# Fitting a helical minibinder to a WXG100 protein

How do you hold on to a long, mostly helical surface where greasy side chains lie right beside charged ones? A binder has to cover the leucines, methionines and aromatic rings while leaving the neighboring charges access to water or a partner. That was the problem posed by our target, a WXG100 family type VII secretion target from Mycobacteriaceae.

Every structure and binding outcome here came from computation, and none from experiment.

The target sequence: MTVLHARFSEMIAAAERLIQGSEAVKSRYGSTKTDVEQLLQGSWKGIAPEVHTELWEDWDEGFELVQTAMTEMAMKIIAAAKDFRRASSEL

The starting binder, 93 residues forming two long helices: SKKDEEKLKDLFKTSREAKREQKKLKKLAKKLSALASANRRKIAKLIAKAKADDDDDDAKDLKRLLRLIRELDEIVAEISEAIDDAEEVLTKV

Structure prediction before any mutation:
């Protein structure tokens, strides 16, 4: 295995970690959000819906943007890795 | 050669795009961390209010909610580690 082939593999592995990480993070966030919603629904007091709204609007938006950006970054790294491989095969 | 110039031009373009995306993701992660801090402060105020009103049930539920929010902090830390790993790989290109 050449040094150039090893670098390509490192770039692909980093992209795969971002994709797998995004999926794992999405699953954990979804599970945590479900736990919070069950907690708030178990309390029918007037304060629970207000707390839910104040907590999740900013988080949902921010979290979705981060998950999208992680996937986009992974795709950009893969594209760069393919270009790196092509350039390296001529060198 | 013209063929080699095109391949290098493509590599520079995709490398710059990947680095630009990494910087964007890093800024978004910082914004998410700031939102977590703001939300923790809001919950702390609600806990203090529930205690002042002698509402033990609300204070207990809010403390459980705060614990769940701290789990989200761990998720942000994992995202930050993944971003740093990708940055390290990109600096080698």
């Amino acid at each position: 295995m050449t040094v150039l082939h090893a670098r390509f593999s490192e770039m692909i592995a980093a992209a795969e970690r971002l994709i797998q990480g995004s999926e794992a993070v999405k699953s954990r966030y979804g599970s945590t959000k479900t736990d919070v919603e069950q907690l708030l629904q178990g309390s029918w007091k007037g304060i629970a819906p207000e707390v839910h709204t104040e907590l999740w609007e900013d988080w949902d938006e921010g979290f979705e943007l981060v998950q999208t950006a992680m996937t986009e970054m992974a795709m950009k790294i893969i594209a760069a890795a393919k270009d790196f491989r092509r350039a390296s095969s001529e060198l | 050669s013209k063929k080699d110039e095109e391949k290098l031009k493509d590599l520079f373009k995709t490398s710059r795009e990947a680095k630009r995306e990494q910087k964007k993701l890093k800024k978004l992660a910082k914004k998410l961390s700031a939102l977590a801090s703001a939300n923790r402060r809001k919950i702390a105020k609600l806990i203090a209010k529930a205690k002042a009103d002698d509402d033990d049930d609300d204070a207990k539920d809010l403390k459980r909610l705060l614990r769940l929010i701290r789990e989200l902090d761990e998720i942000v830390a994992e995202i930050s580690e993944a971003i740093d790993d990708a940055e390290e790989v990109l600096t080698k290109v």

Each round mutated the best design so far and was compared with it.

## The binder's ends and central face

In round one, under aspartate 10 to serine and valine 93 to isoleucine, predicted affinity held steady. Ser10 turned a glancing contact into a hydrogen bond with the target's Asp83, while Ile93 rested on the target's Met11, as valine had. A new hydrogen bond need not pay, since polar groups give up water to form it. We kept the starting design.

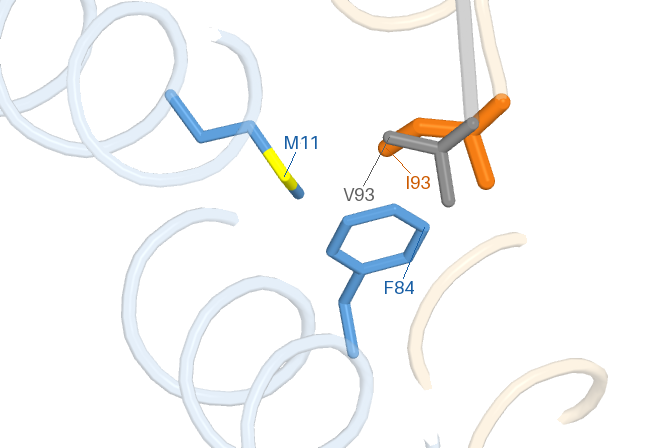
Valine 93 to isoleucine beside the target's Met11 and Phe84, with the old side chain gray, the new one orange and target residues blue. Only one of the repeated predictions is pictured each time, with dashes for its possible hydrogen bonds; only those that persist from model to model count as bonds in the text.

With leucine 32 to methionine and isoleucine 75 to serine, modeled binding was about the same. Flexible Met32 covered the same target patch as leucine: Trp59, Gly62, Phe63 and Val66. Ser75 gave up the target's Val25 and Tyr29 but hydrogen-bonded to its Arg28, perhaps a fair exchange. Neither mutation was kept.

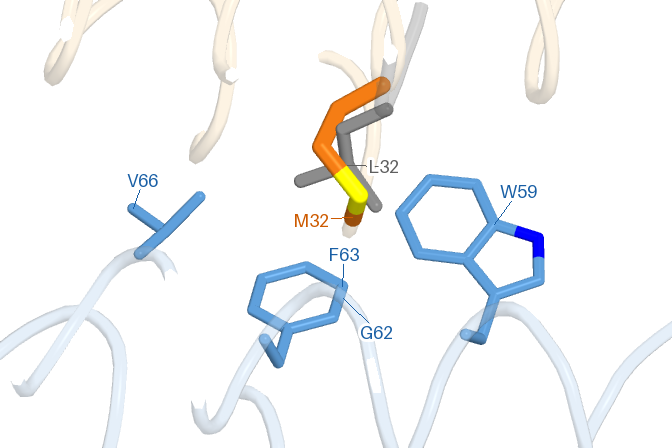
Leucine 32 to methionine, with the target's Trp59, Gly62, Phe63 and Val66.

What we modeled next was leucine 25 to tyrosine with glutamate 74 to glutamine, and it appeared to impair binding. Leu25 had nestled among the target's Val66, Ala69, Met70 and Met73. Tyrosine reached the target's Glu72 with a hydrogen bond but left Val66 and Met70, while neutral Gln74 lost the salt bridge to the target's Arg28. Either loss could have mattered, and we dropped both mutations.

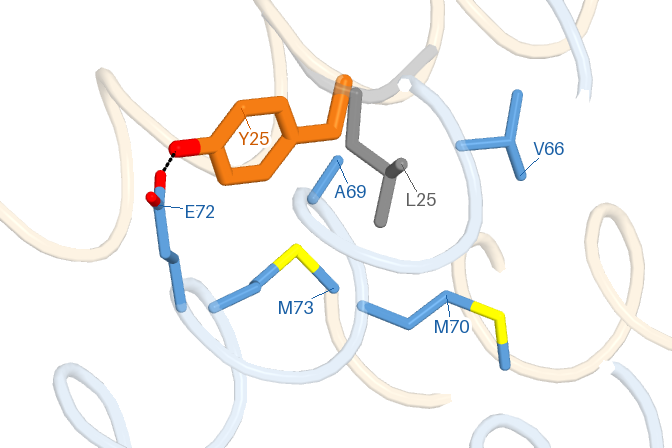
Leucine 25 to tyrosine, with the target's Val66, Ala69, Met70, Glu72 and Met73.

Under leucine 25 to arginine and glutamate 78 to aspartate, computed affinity went down. The shorter Asp78 still paired with the target's Arg28. Arg25 formed a salt bridge with the target's Glu72 and a hydrogen bond to its Ala69 backbone, but it too abandoned Val66 and Met70. Polar bonds seemed a poor substitute for that nonpolar fit, and the pair was discarded.

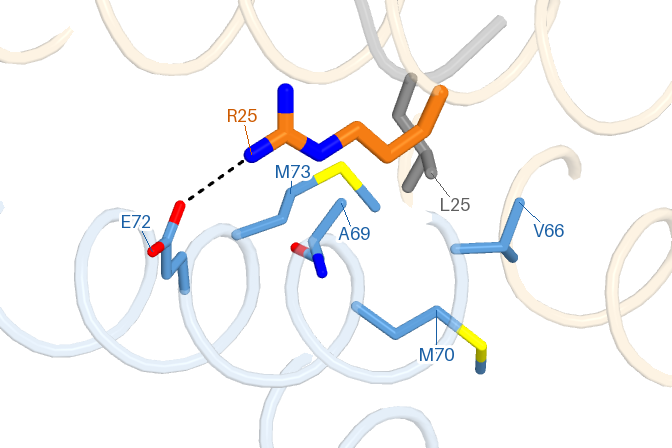
Leucine 25 to arginine, with the target's Val66, Ala69, Met70, Glu72 and Met73.

With glutamate 71 to leucine and valine 76 to tryptophan, predicted binding held steady. Both positions on the binder's second helix only grazed the target, before and after: Leu71 brushed its Arg28 and Trp76 its Val66. The added grease apparently found little to bury, and we left it behind.

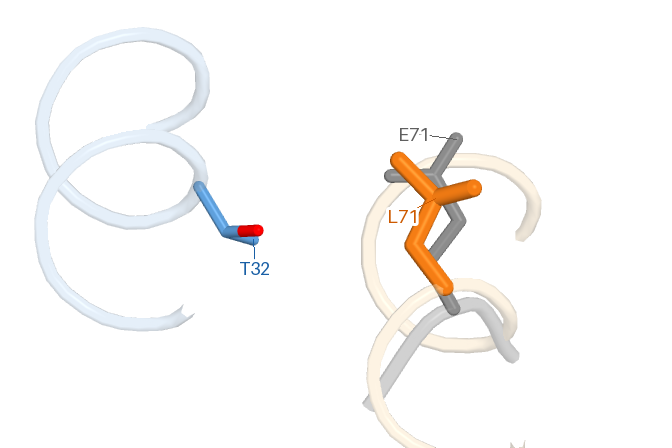
Glutamate 71 to leucine, near the target's Thr32.

The next model combined leucine 25 to tryptophan with isoleucine 75 to glutamate, and binding appeared severely impaired. The binder could not be placed reliably, so there were no new contacts to read. A bulky ring may have crowded the patch around the target's Met70, or a charge may have sat badly by its Val25 and Tyr29. We kept neither.

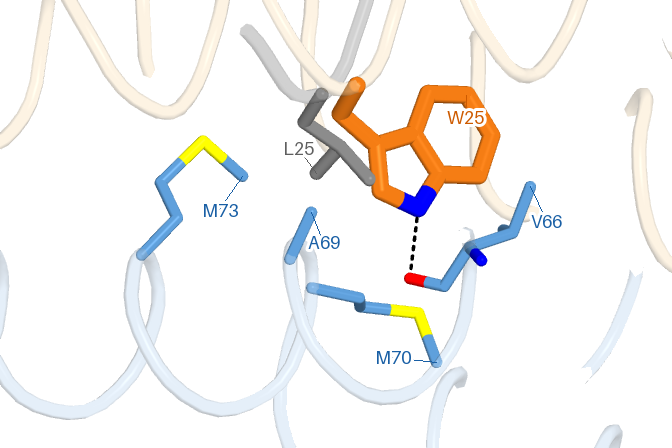
Leucine 25 to tryptophan, with the target's Val66, Ala69, Met70 and Met73.

Under glutamate 21 to leucine and leucine 25 to arginine, predicted affinity fell. Leu21 lay against the target's Ala69 and Glu72, giving up Met73. Arg25 touched the target's Ala69 and Met70 but missed Val66 and Met73, this time without a salt bridge. Its recurrence made arginine the likelier culprit, and the starting design stood.

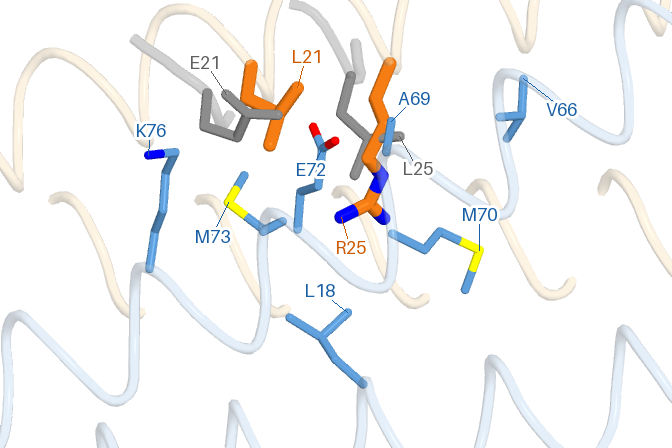
Leucine 25 to arginine and glutamate 21 to leucine, with target residues including Val66, Ala69, Met70, Glu72 and Met73.

## The second helix and the region near the termini

With isoleucine 75 to alanine and isoleucine 79 to tryptophan, modeled binding weakened. Ala75 reached only the target's Arg28, without the hydrogen bond serine had made. Trp79 kept the target's Val25, Val66 and Met70 and added Gly21, but the binder's Glu74 lost its salt bridge. Shifting bulk along the helix may have unsettled the fit, and both mutations were dropped.

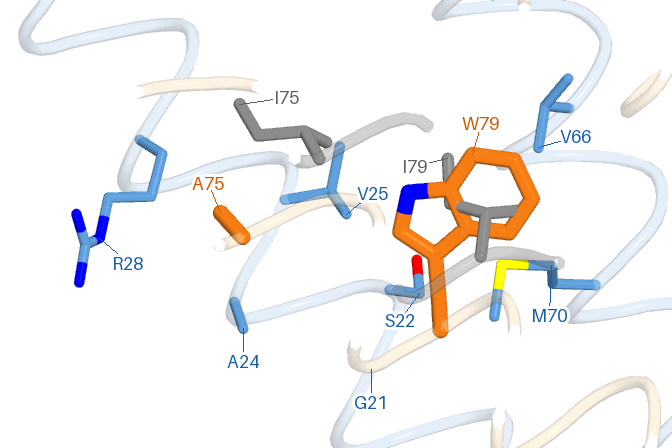
Isoleucine 79 to tryptophan and isoleucine 75 to alanine, with target residues including Gly21, Val25, Arg28, Val66 and Met70.

We then modeled glutamate 78 to aspartate with valine 89 to serine, which appeared to leave binding unaffected. Asp78 again held the target's Arg28, further suggesting that Arg25 had caused round four's decline. Ser89 largely let go of the target's Glu10, Met11 and Ala14 at no evident cost. Nothing was carried forward.

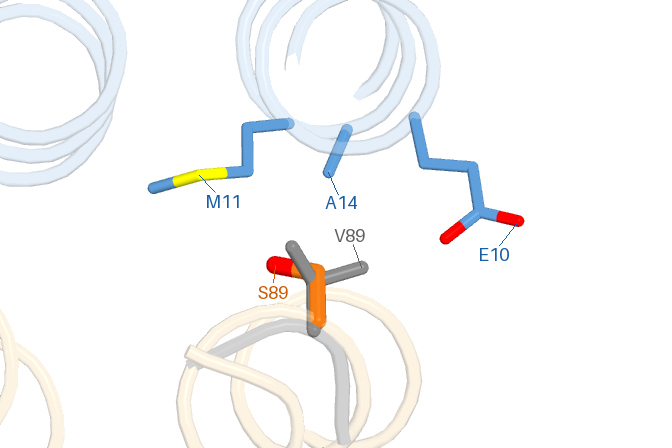
Valine 89 to serine, with the target's Glu10, Met11 and Ala14.

Under lysine 7 to glutamate and leucine 72 to valine, computed affinity was essentially level. Glu7 replaced a salt bridge to the target's Glu90 with a like-charge encounter, but the binder's Lys3 took over the pairing. Val72 left the target's Tyr29, Thr32 and Trp56, yet kept Trp59 and found Phe63. Those substitute contacts may have compensated, and we stayed with the starting design.

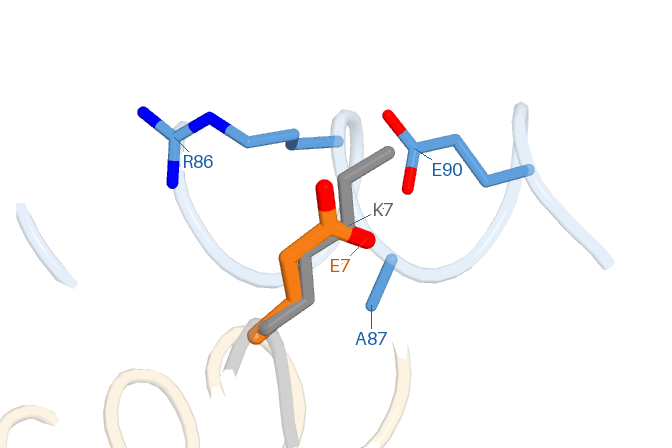
Lysine 7 to glutamate, with the target's Arg86, Ala87 and Glu90.

## The aromatic patch and the charged rim

With leucine 32 to tyrosine and leucine 72 to alanine, predicted binding weakened. Tyr32 preserved leucine's contacts and added a hydrogen bond to the target's Trp59. Ala72 retained only that same tryptophan. Where valine had still reached the target's Phe63, alanine probably left a hollow, although tyrosine's bulk could also have hurt. Both were discarded.

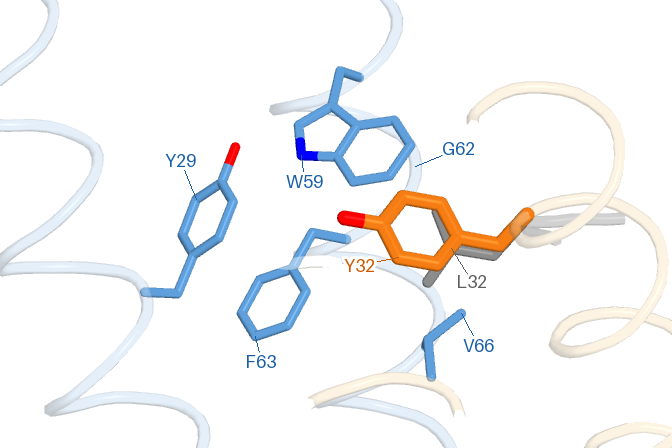
Leucine 32 to tyrosine, with the target's Tyr29, Trp59, Gly62, Phe63 and Val66.

Modeling lysine 7 to tyrosine with aspartate 10 to glutamine appeared to leave binding unchanged. Tyr7 traded its salt bridge for contact along the target's Arg86, Ala87 and Glu90. Gln10, like serine earlier, hydrogen-bonded to the target's Asp83. This rim seemed to accept varied chemistry, and we adopted neither mutation.

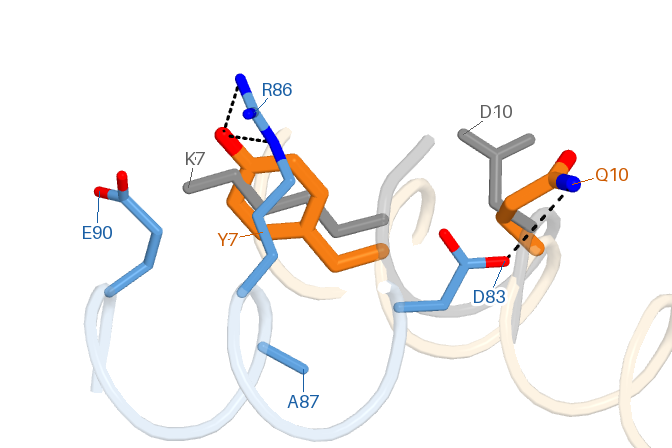
Lysine 7 to tyrosine and aspartate 10 to glutamine, with the target's Asp83, Arg86, Ala87 and Glu90.

## The target's loop and the binder's flanks

Under lysine 2 to isoleucine and aspartate 61 to lysine, predicted affinity went up. Position 2 had no lasting target contact either way, and Lys61 leaned on the target's Leu39 as aspartate had, so these contacts did not explain the gain. Elsewhere, the binder's Asn39 and Ile43 engaged the target's His52, and the Leu32 backbone hydrogen-bonded to the target's Trp59, suggesting a subtle reseating. This became the best design so far, with both mutations carried forward.

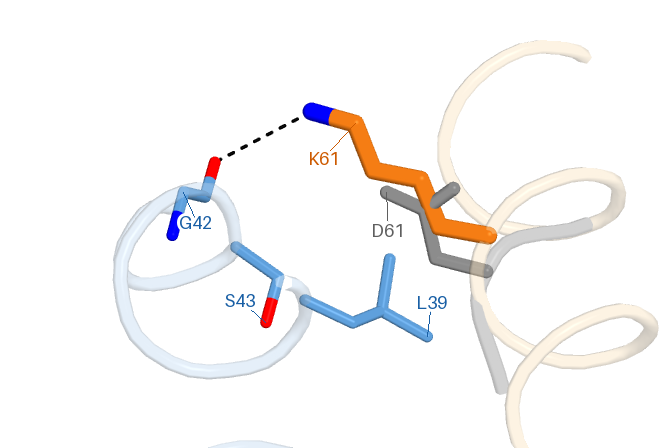
Aspartate 61 to lysine, with the target's Leu39, Gly42 and Ser43.

With glutamate 17 to methionine and aspartate 85 to threonine, modeled binding held steady. The old acids had formed salt bridges with the target's Lys76 and Arg17, respectively, and the new side chains simply lay against those partners. Such charge pairs may be worth little when water competes for them. We kept the acids.

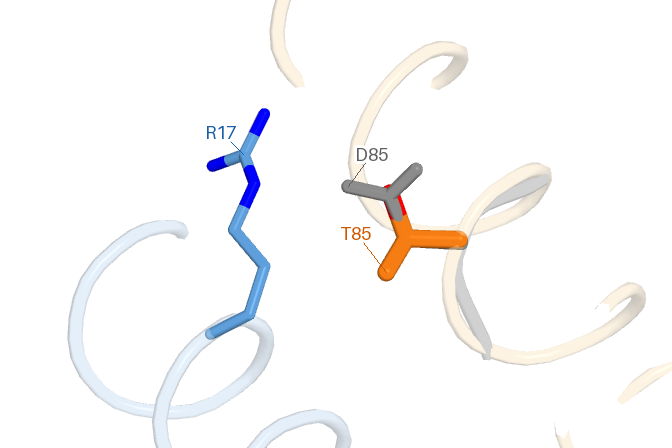
Aspartate 85 to threonine, beside the target's Arg17.

We modeled lysine 7 to methionine with leucine 28 to aspartate, and binding appeared unaffected. Met7 stretched along the target's Arg86, Ala87 and Glu90 without lysine's salt bridge. Asp28 left the target's Leu65 and only skimmed Val66, so position 28 seemed less demanding than nearby position 25. Neither mutation was retained.

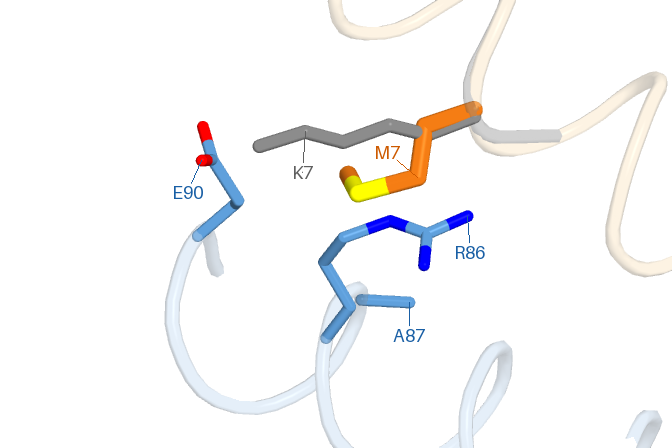
Lysine 7 to methionine, with the target's Arg86, Ala87 and Glu90.

Under threonine 14 to lysine and asparagine 39 to tryptophan, predicted affinity rose sharply. Lys14 stayed against the target's Ala79 and Ala80 and turned a hydrogen bond with Asp83 into a salt bridge, despite the nearby positive Arg86. Trp39 kept the hydrogen bond to the target's His52 while spreading its ring over His52, Leu55 and Trp56. The binder's Lys61 also gained a hydrogen bond to the target's Ser43 backbone. Burying a broad ring without sacrificing a polar bond plausibly helped, but the credit belonged to the pair. Both entered the best design so far.

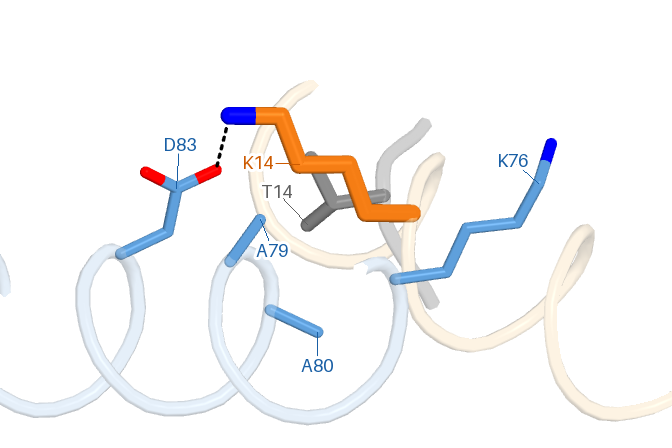
Threonine 14 to lysine, with the target's Lys76, Ala79, Ala80 and Asp83.

With lysine 61 to phenylalanine and isoleucine 79 to glutamine, computed binding weakened. Phe61 still touched the target's Leu39 and Trp44 but could not hydrogen-bond to Ser43. Gln79 bonded to the target's Gln67, yet left Val25 and brought a polar amide among Phe63, Val66 and Met70. Either change could have been costly, and both were dropped.

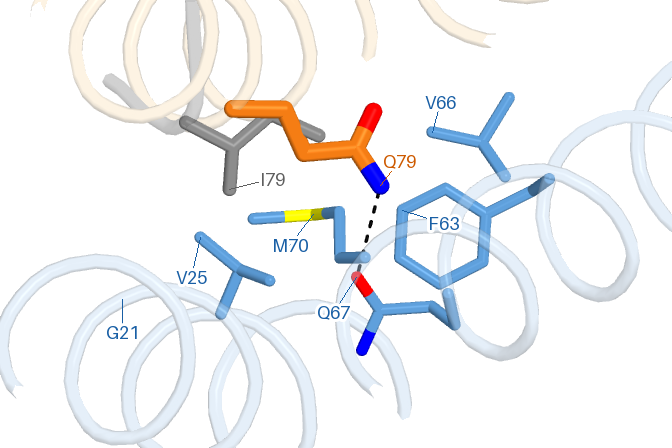
Isoleucine 79 to glutamine, with the target's Gly21, Val25, Phe63, Val66, Gln67 and Met70.

## What the target asks of a binder

The best design overall came from round sixteen and carried Ile2, Lys14, Trp39 and Lys61. It was predicted to bind far better than the start, with a confidently modeled interface.

Its sequence: SIKDEEKLKDLFKKSREAKREQKKLKKLAKKLSALASAWRRKIAKLIAKAKADDDDDDAKKLKRLLRLIRELDEIVAEISEAIDDAEEVLTKV

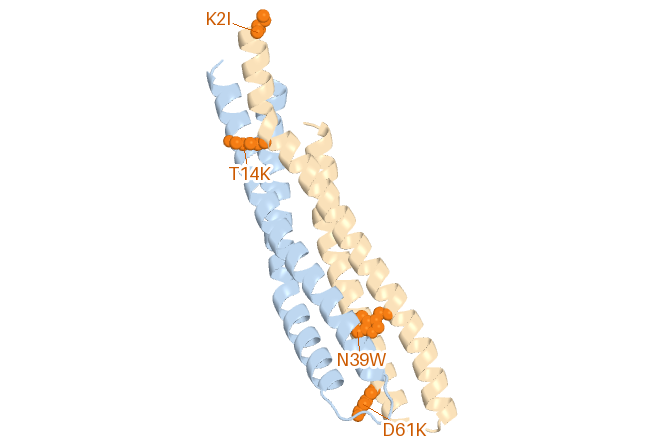
The final complex, with the target pale blue, the binder pale orange and side chains that differ from the start as orange spheres.

Every mutation was tested in a pair, so single-position lessons remain inferences. The predictions favor a core of medium-sized nonpolar side chains: Leu25 against the target's Val66, Met70 and Met73, Leu32 and Leu72 around its Trp59, and Ile75 and Ile79 by its Val25. Methionine at 32, valine at 72 and serine at 75 were tolerated.

Around that core, they favor tryptophan at 39 over the target's His52, Leu55 and Trp56, lysine at 14 facing its Asp83, and lysine at 61 beside its loop. Binder positions 7, 10, 17, 28, 85 and 89 seemed permissive.

The predictions argue against large aromatics or arginine at 25, tryptophan or glutamine at 79, alanine at 72 or 75, glutamate at 75 and phenylalanine at 61. Above all, they favor adding polar bonds where the nonpolar fit can be preserved.